# A nanobody against the monooxygenase ycnE

A phenylalanine on a helix stands out at this site on ycnE, a monooxygenase from Enterobacterales. Around it lie valines, a strand bearing leucine and isoleucine, and several acidic side chains. All structures and binding effects here are computational predictions, with no experimental measurements behind them.

Target sequence, possibly one domain of the protein: MSEVRIVATLIAKPEHKAAIHSAVERVVEPSRQEMGNIQYDLHEEIGHKGTYVFFEVWASQEAVDRHNNTVHFQNFVKEVEGKLETLDIKVLHQIA

Starting nanobody: EVQLVESGGGLVQAGGSLRLSCVASGITISNDIMAWYRQPPGNERDWVATIIIEATFYADSVKGRFTVSRDNAKNTLYLQMNSLEPEDTATYYCWDENYAIWGQGTLVTVSS

Here is the predicted structure of the unmutated complex.
């Protein structure tokens, strides 16, 4: 079994913080409802308003591929395009 | 065998342009989340650009100068680099999130 773990960091442009906050909140529950989602948790970095971090665990790469093609994820991508200062996505395997 | 192979690097004068290619084999990249990263000499790998479906995202340091694109018929990711600066000197890596694989890298050297 090949669980896929993802840490995604989004830093909103200062003028877009409210829009990004709404977008990142909105994508959470639909993502949690997907088959193969084990964890989908949104965080805002303490002391850095507008910096968001997702902790995600998916049952398989196929589940990630399906997630990336959902309407809710594609709407999320459209909502955040052009409004981020930083986008960093790390795909991880657990080693301890 | 799944591979990403970058090409198009080289020596270029400041103000010049290069187009990098990342050819995928053993996979079809048409809807993958893909990115370019770069590693300047003696430094850590830095994010440059990401493409998700048709949406593109850029680091502030390259905005307006670099463009990421994908040609599905050629199974190839591109990075068009314009108005190059010496600070853009780095090894550039292609990344496919869906397969969690890196290319081998292509060196770009920008002379002043």
């Amino acid at each position: 079994m090949s669980e896929v773990r993802i840490v995604a960091t989004l830093i909103a442009k200062p003028e877009h913080k409210a829009a990004i906050h709404s977008a990142v909140e909105r994508v959470v529950e639909p993502s949690r409802q997907e088959m193969g989602n084990i964890q989908y948790d949104l965080h805002e970095e303490i002391g850095h308003k507008g910096t968001y971090v997702f902790f995600e665990v998916w049952a398989s790469q196929e589940a990630v591929d399906r997630h990336n093609n959902t309407v809710h994820f594609q709407n999320f991508v459209k909502e955040v395009e052009g409004k981020l200062e930083t986008l960093d996505i790390k795909v991880l395997h657990q080693i301890a | 065998e799944v591979q990403l192979v970058e090409s198009g690097g080289g020596l270029v004068q400041a103000g010049g342009s290069l187009r990098l290619s990342c050819v995928a084999s053993g996979i079809t990249i048409s809807n993958d989340i893909m990115a370019w990263y770069r590693q300047p000499p003696g430094n850590e790998r830095d994010w440059v650009a990401t493409i998700i479906i048709e949406a593109t995202f850029y680091a502030d340091s390259v905005k307006g100068r670099f463009t990421v694109s994908r040609d599905n018929a050629k199974n190839t990711l591109y990075l068009q680099m314009n108005s190059l600066e010496p600070e853009d000197t780095a090894t550039y890596y292609c990344w496919d999130e869906n397969y969690a694989i890196w290319g081998q890298g292509t060196l770009v050297t920008v002379s002043s």

Numbering is sequential along each chain, not by an antibody scheme. Every substitution is in the nanobody, and each mutant is compared with the parent sequence, meaning the best design so far.

## The CDR2 and CDR1 loops

What does A55G do in CDR2?

Result: It brings a large predicted loss. Ala55 rests against target Glu81, whereas the glycine mutant cannot be placed reliably on the target. Removing the methyl group may both give up that contact and loosen the loop.

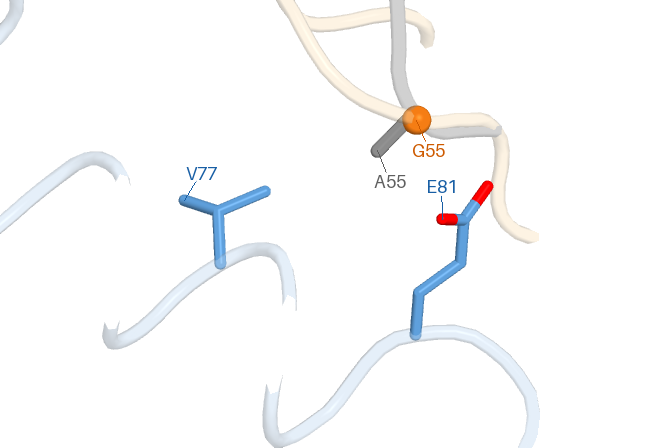
A55G, laid onto the parent's pose near target Val77 and Glu81, with the old side chain gray, the new residue orange and target residues blue. Each close-up shows one of several predicted models, with close polar atoms joined by dashes; the text follows the consensus of the predictions, so the two can differ.

How does I53G, also in CDR2, fare?

Result: The mutant is a better predicted binder and becomes the parent sequence. Ile53 lay against target Gln74, while Gly53 makes no lasting contact, and binder Ile52 loses touch with target Phe73. Lost contacts do not explain a gain, though glycine may let the loop turn with less strain.

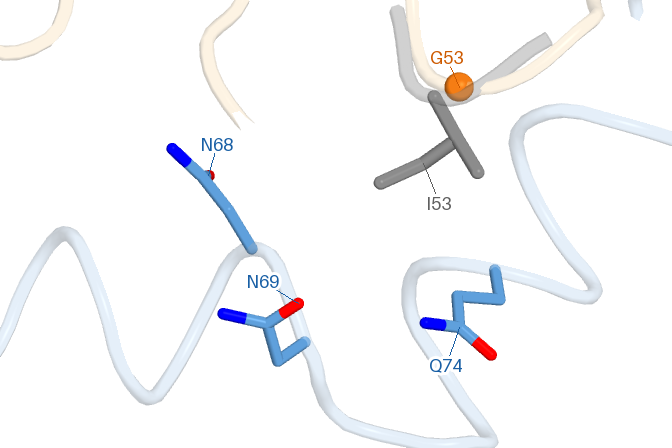
I53G beside target Asn68, Asn69 and Gln74.

What follows from F57H in CDR2?

Result: The modelled interaction gets much weaker. Phe57 nestles among target Val77, Val80, Glu81, Leu84 and Leu87, and with histidine no dependable binding arrangement emerges. A smaller, polar ring is probably a poor match for this mostly nonpolar patch.

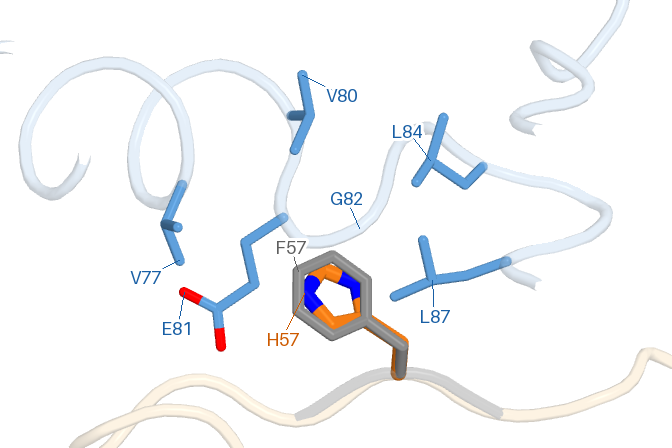
F57H, laid onto the parent's pose, with target Val77, Val80, Glu81, Leu84 and Leu87.

What happens with N31V in CDR1?

Result: It is computed to be strongly unfavorable. Asn31 only grazes target Asn69. Valine packs against it, and binder Ile52 regains target Phe73. However, binder Ile33 loses Phe73, framework Trp47 loses target Thr86, and framework Tyr37 loses a hydrogen bond to target Asp88. The local contact seems to come with a shift across the interface.

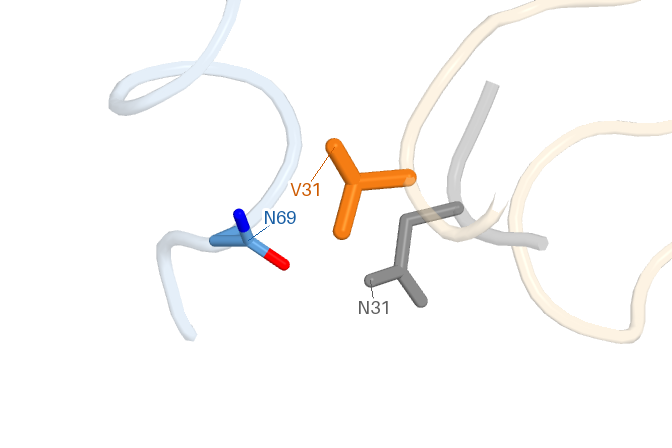
N31V beside target Asn69.

How does F57Y compare with the parent sequence?

Result: This mutant is predicted to bind far worse. Its position on the target is uncertain, unlike that of the parent with Phe57 in the nonpolar patch. Tyrosine adds only a hydroxyl, which may lack room or a hydrogen-bonding partner there.

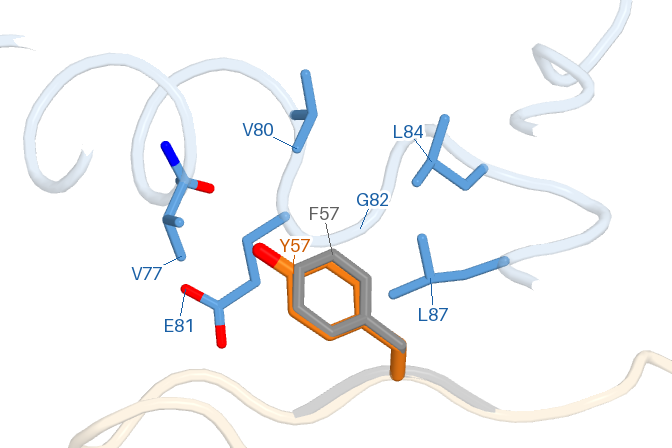
F57Y, laid onto the parent's pose, with target Val77, Val80, Glu81, Leu84 and Leu87.

What is the effect of N31L?

Result: A predicted loss, though smaller than with valine. Leucine, like asparagine, only brushes target Asn69, so the contacts offer no explanation. This position at the rim may simply suit a polar side chain.

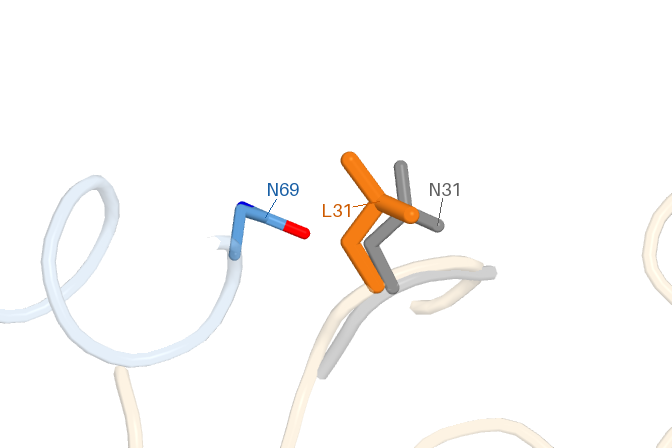
N31L beside target Asn69.

What does F57W do?

Result: It makes a much poorer predicted binder. The close fit of Phe57 gives way to a complex that cannot be modelled with confidence. Tryptophan's double ring may be too large, so being aromatic is apparently not enough.

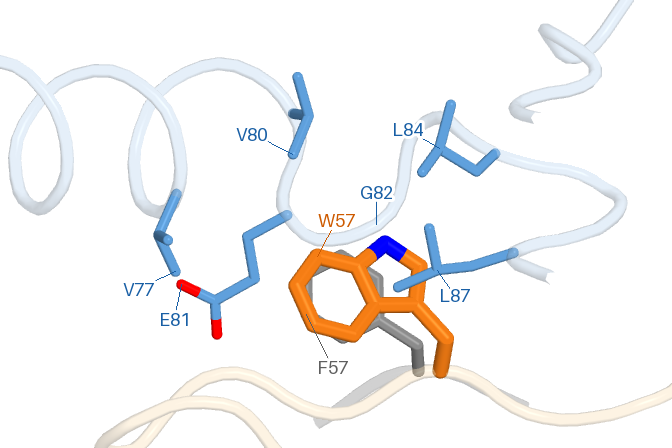
F57W with target Val77, Val80, Glu81, Leu84 and Leu87.

How does the design respond to T56H in CDR2?

Result: The modelled interaction gets stronger, and the substitution joins I53G in the parent sequence. Both threonine and histidine hydrogen-bond to target Glu81 through the backbone. The new contact lies elsewhere, a salt bridge between framework Asp60 and target Lys13, which may contribute to the gain.

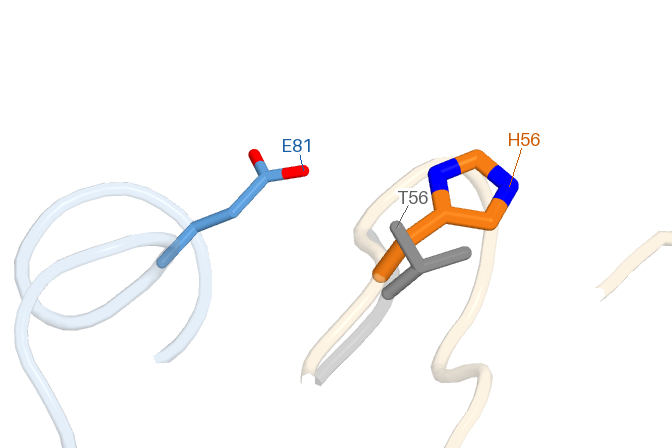
T56H beside target Glu81.

What comes of A55I?

Result: It is computed to be highly unfavorable. Isoleucine keeps alanine's contact with target Glu81 and also reaches target Val77, but binder His56 loses its backbone hydrogen bond to Glu81. Together with A55G, this suggests that a methyl group is about the size this position takes.

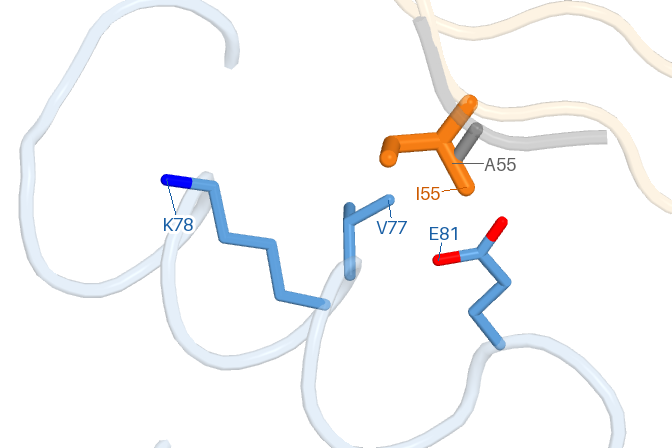
A55I beside target Val77, Lys78 and Glu81.

## The side chains facing the target helices

How does I33V in CDR1 fare?

Result: There is a large predicted loss. Ile33 packs against target Phe73, while the shorter valine only skims target Asn68 and Ile89. Binder Ile52 picks up Phe73, and binder Asp60 is no longer close to the like-charged target Glu85, but neither change appears to compensate.

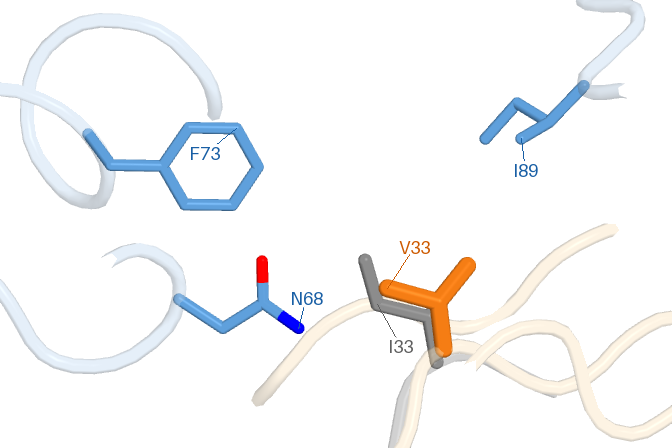
I33V with target Asn68, Phe73 and Ile89.

What does F57Y do now that the parent sequence carries His56?

Result: Again the mutant is a far poorer predicted binder. Phe57's contacts with the target valines and leucines are replaced by no trustworthy arrangement. The hydroxyl seems equally hard to accommodate with either neighbor at position 56.

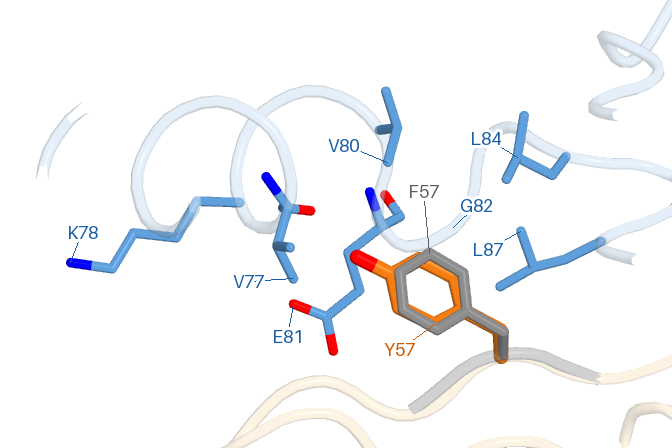
F57Y, laid onto the parent's pose, with target Val77, Val80, Glu81, Leu84 and Leu87.

What happens with I33N?

Result: The modelled interaction gets far weaker. Asparagine gives up target Phe73 for a glancing contact with target Asn68, and binder Trp95 loses a contact with target Ile89. A polar amide is probably a poor partner for the aromatic ring.

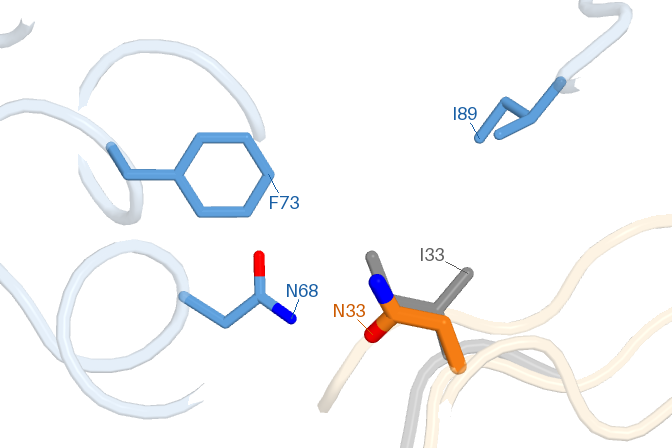
I33N with target Asn68, Phe73 and Ile89.

And what about I33L?

Result: It is predicted to bind much worse. Leucine packs against target Ile89 instead of Phe73. The salt bridge from binder Asp60 to target Lys13 disappears, and binder Asp32 comes near target Asp65, another negative charge. Leucine and isoleucine are isomers, so shape seems to matter here, and every replacement tried loses Phe73.

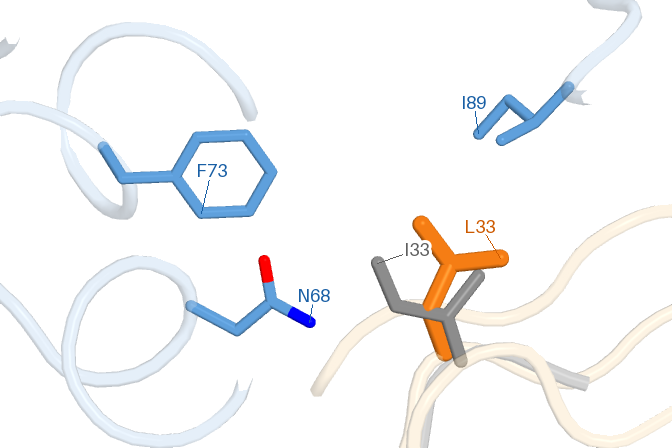
I33L with target Asn68, Phe73 and Ile89.

## The CDR3 loop

What is the effect of W95Y?

Result: The substitution is computed to be unfavorable. Trp95 covers target Ile89 and Val91, but tyrosine holds no stable contact, probably because its ring is smaller. Binder Ile33 moves from target Phe73 to Ile89, Ile52 takes up Phe73, and binder Asp32 approaches the like-charged target Asp65. Binder Tyr37 also loses its bond to target Asp88, and binder Glu97 leaves target Val91.

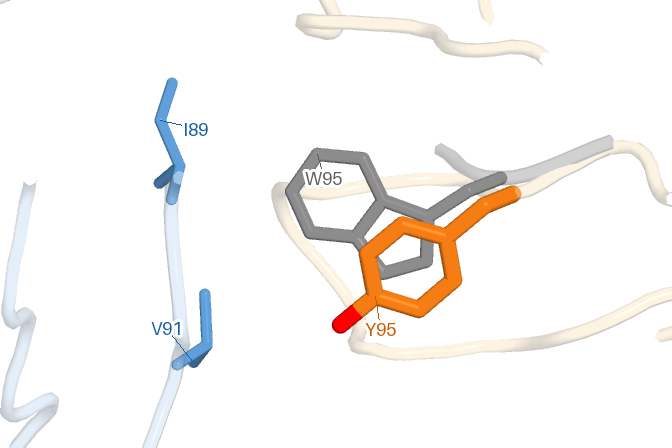
W95Y beside target Ile89 and Val91.

How does N98S compare?

Result: It gives a predicted gain and is carried into the parent sequence. Asn98 hydrogen-bonds to target Asp65 and makes a backbone hydrogen bond to target Gln61. Serine keeps only the Asp65 bond, and binder Glu97 loses contact with target Val91. The contacts alone do not account for the gain, although a short hydroxyl side chain may meet Asp65 more comfortably.

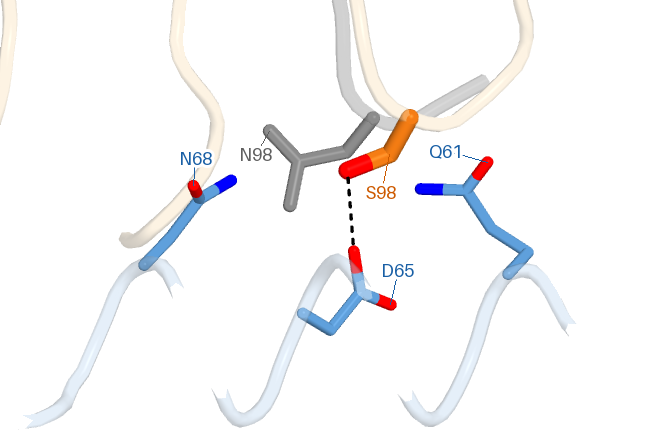
N98S with target Gln61, Asp65 and Asn68.

## CDR2 along the target's strand and loop

What does T50V do at the base of CDR2?

Result: The mutant is predicted to bind far worse. Threonine and valine are similar in shape and both lie against target Leu87, so the contacts leave this unexplained. The threonine hydroxyl may help organize the nanobody's own surface.

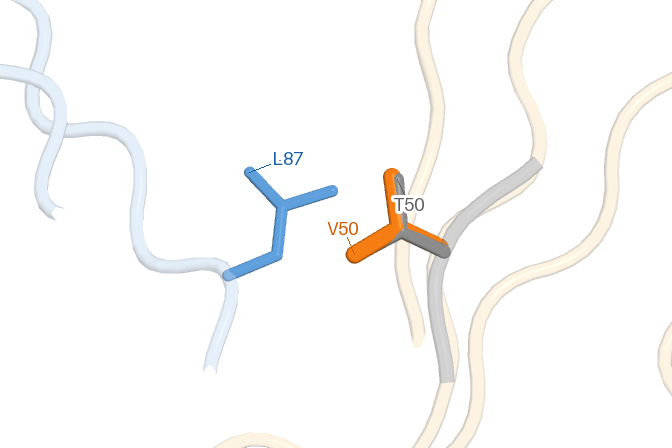
T50V beside target Leu87.

What follows from T50L?

Result: The modelled interaction gets weaker, though less so than with valine. Leucine keeps target Leu87 and adds target Ile89. The extra packing may offset part of the cost of losing the hydroxyl, which both replacements lack.

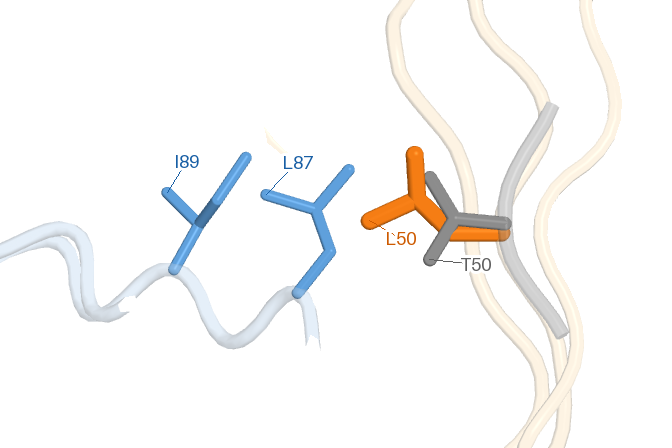
T50L beside target Leu87 and Ile89.

How does H56R fare?

Result: Predicted binding is essentially unchanged, and the parent sequence keeps histidine. Arginine retains the backbone hydrogen bond to target Glu81, but its positive charge forms no salt bridge with that acid.

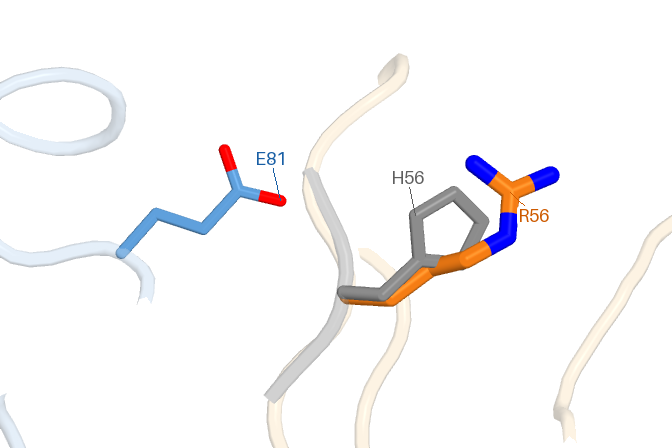
H56R beside target Glu81.

What happens with H56K?

Result: The substitution is computed to be about neutral and is not kept. Lysine preserves the same backbone bond to target Glu81. Such a bond needs no particular side chain, which may be why histidine, arginine and lysine are interchangeable, although it does not explain their advantage over threonine.

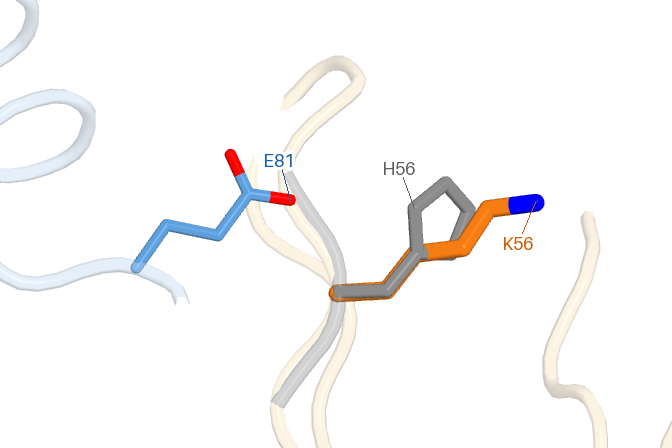
H56K beside target Glu81.

## The whole interface

The best design is I53G/T56H/N98S. It is a far better predicted binder than the starting nanobody, and its interface is modelled with confidence.

Final sequence: EVQLVESGGGLVQAGGSLRLSCVASGITISNDIMAWYRQPPGNERDWVATIIGEAHFYADSVKGRFTVSRDNAKNTLYLQMNSLEPEDTATYYCWDESYAIWGQGTLVTVSS

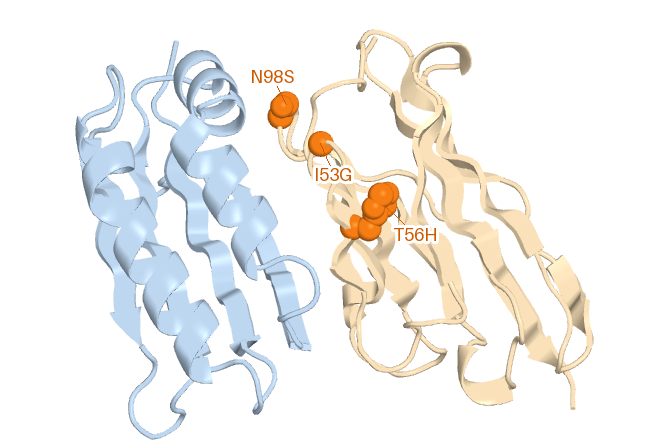
The final complex, with the target pale blue, the binder pale orange and the side chains that differ from the start as orange spheres.

The predictions favor a binder that fits this target's nonpolar surfaces closely. Binder position 57 calls for phenylalanine against target Val77, Val80, Leu84 and Leu87, position 33 for isoleucine against target Phe73, and position 95 for tryptophan over target Ile89 and Val91. Threonine is preferred at 50, beside target Leu87, and alanine at 55, beside target Glu81.

Polar contacts surround this core. Serine at binder position 98 suits target Asp65, and histidine, arginine or lysine at 56 keeps the backbone bond to target Glu81. In the framework, Tyr37 bonds to target Asp88, Trp47 to the backbone of target Leu87, and Asp60 pairs with target Lys13, although none of these binder residues is varied. Glycine is favored over isoleucine at 53.

The predictions argue against other aromatic rings at 57, even close relatives of isoleucine at 33, a smaller ring at 95, and glycine or a bulky side chain at 55. They also disfavor replacing the polar residues at 31 and 50 with nonpolar ones, even when that adds a contact.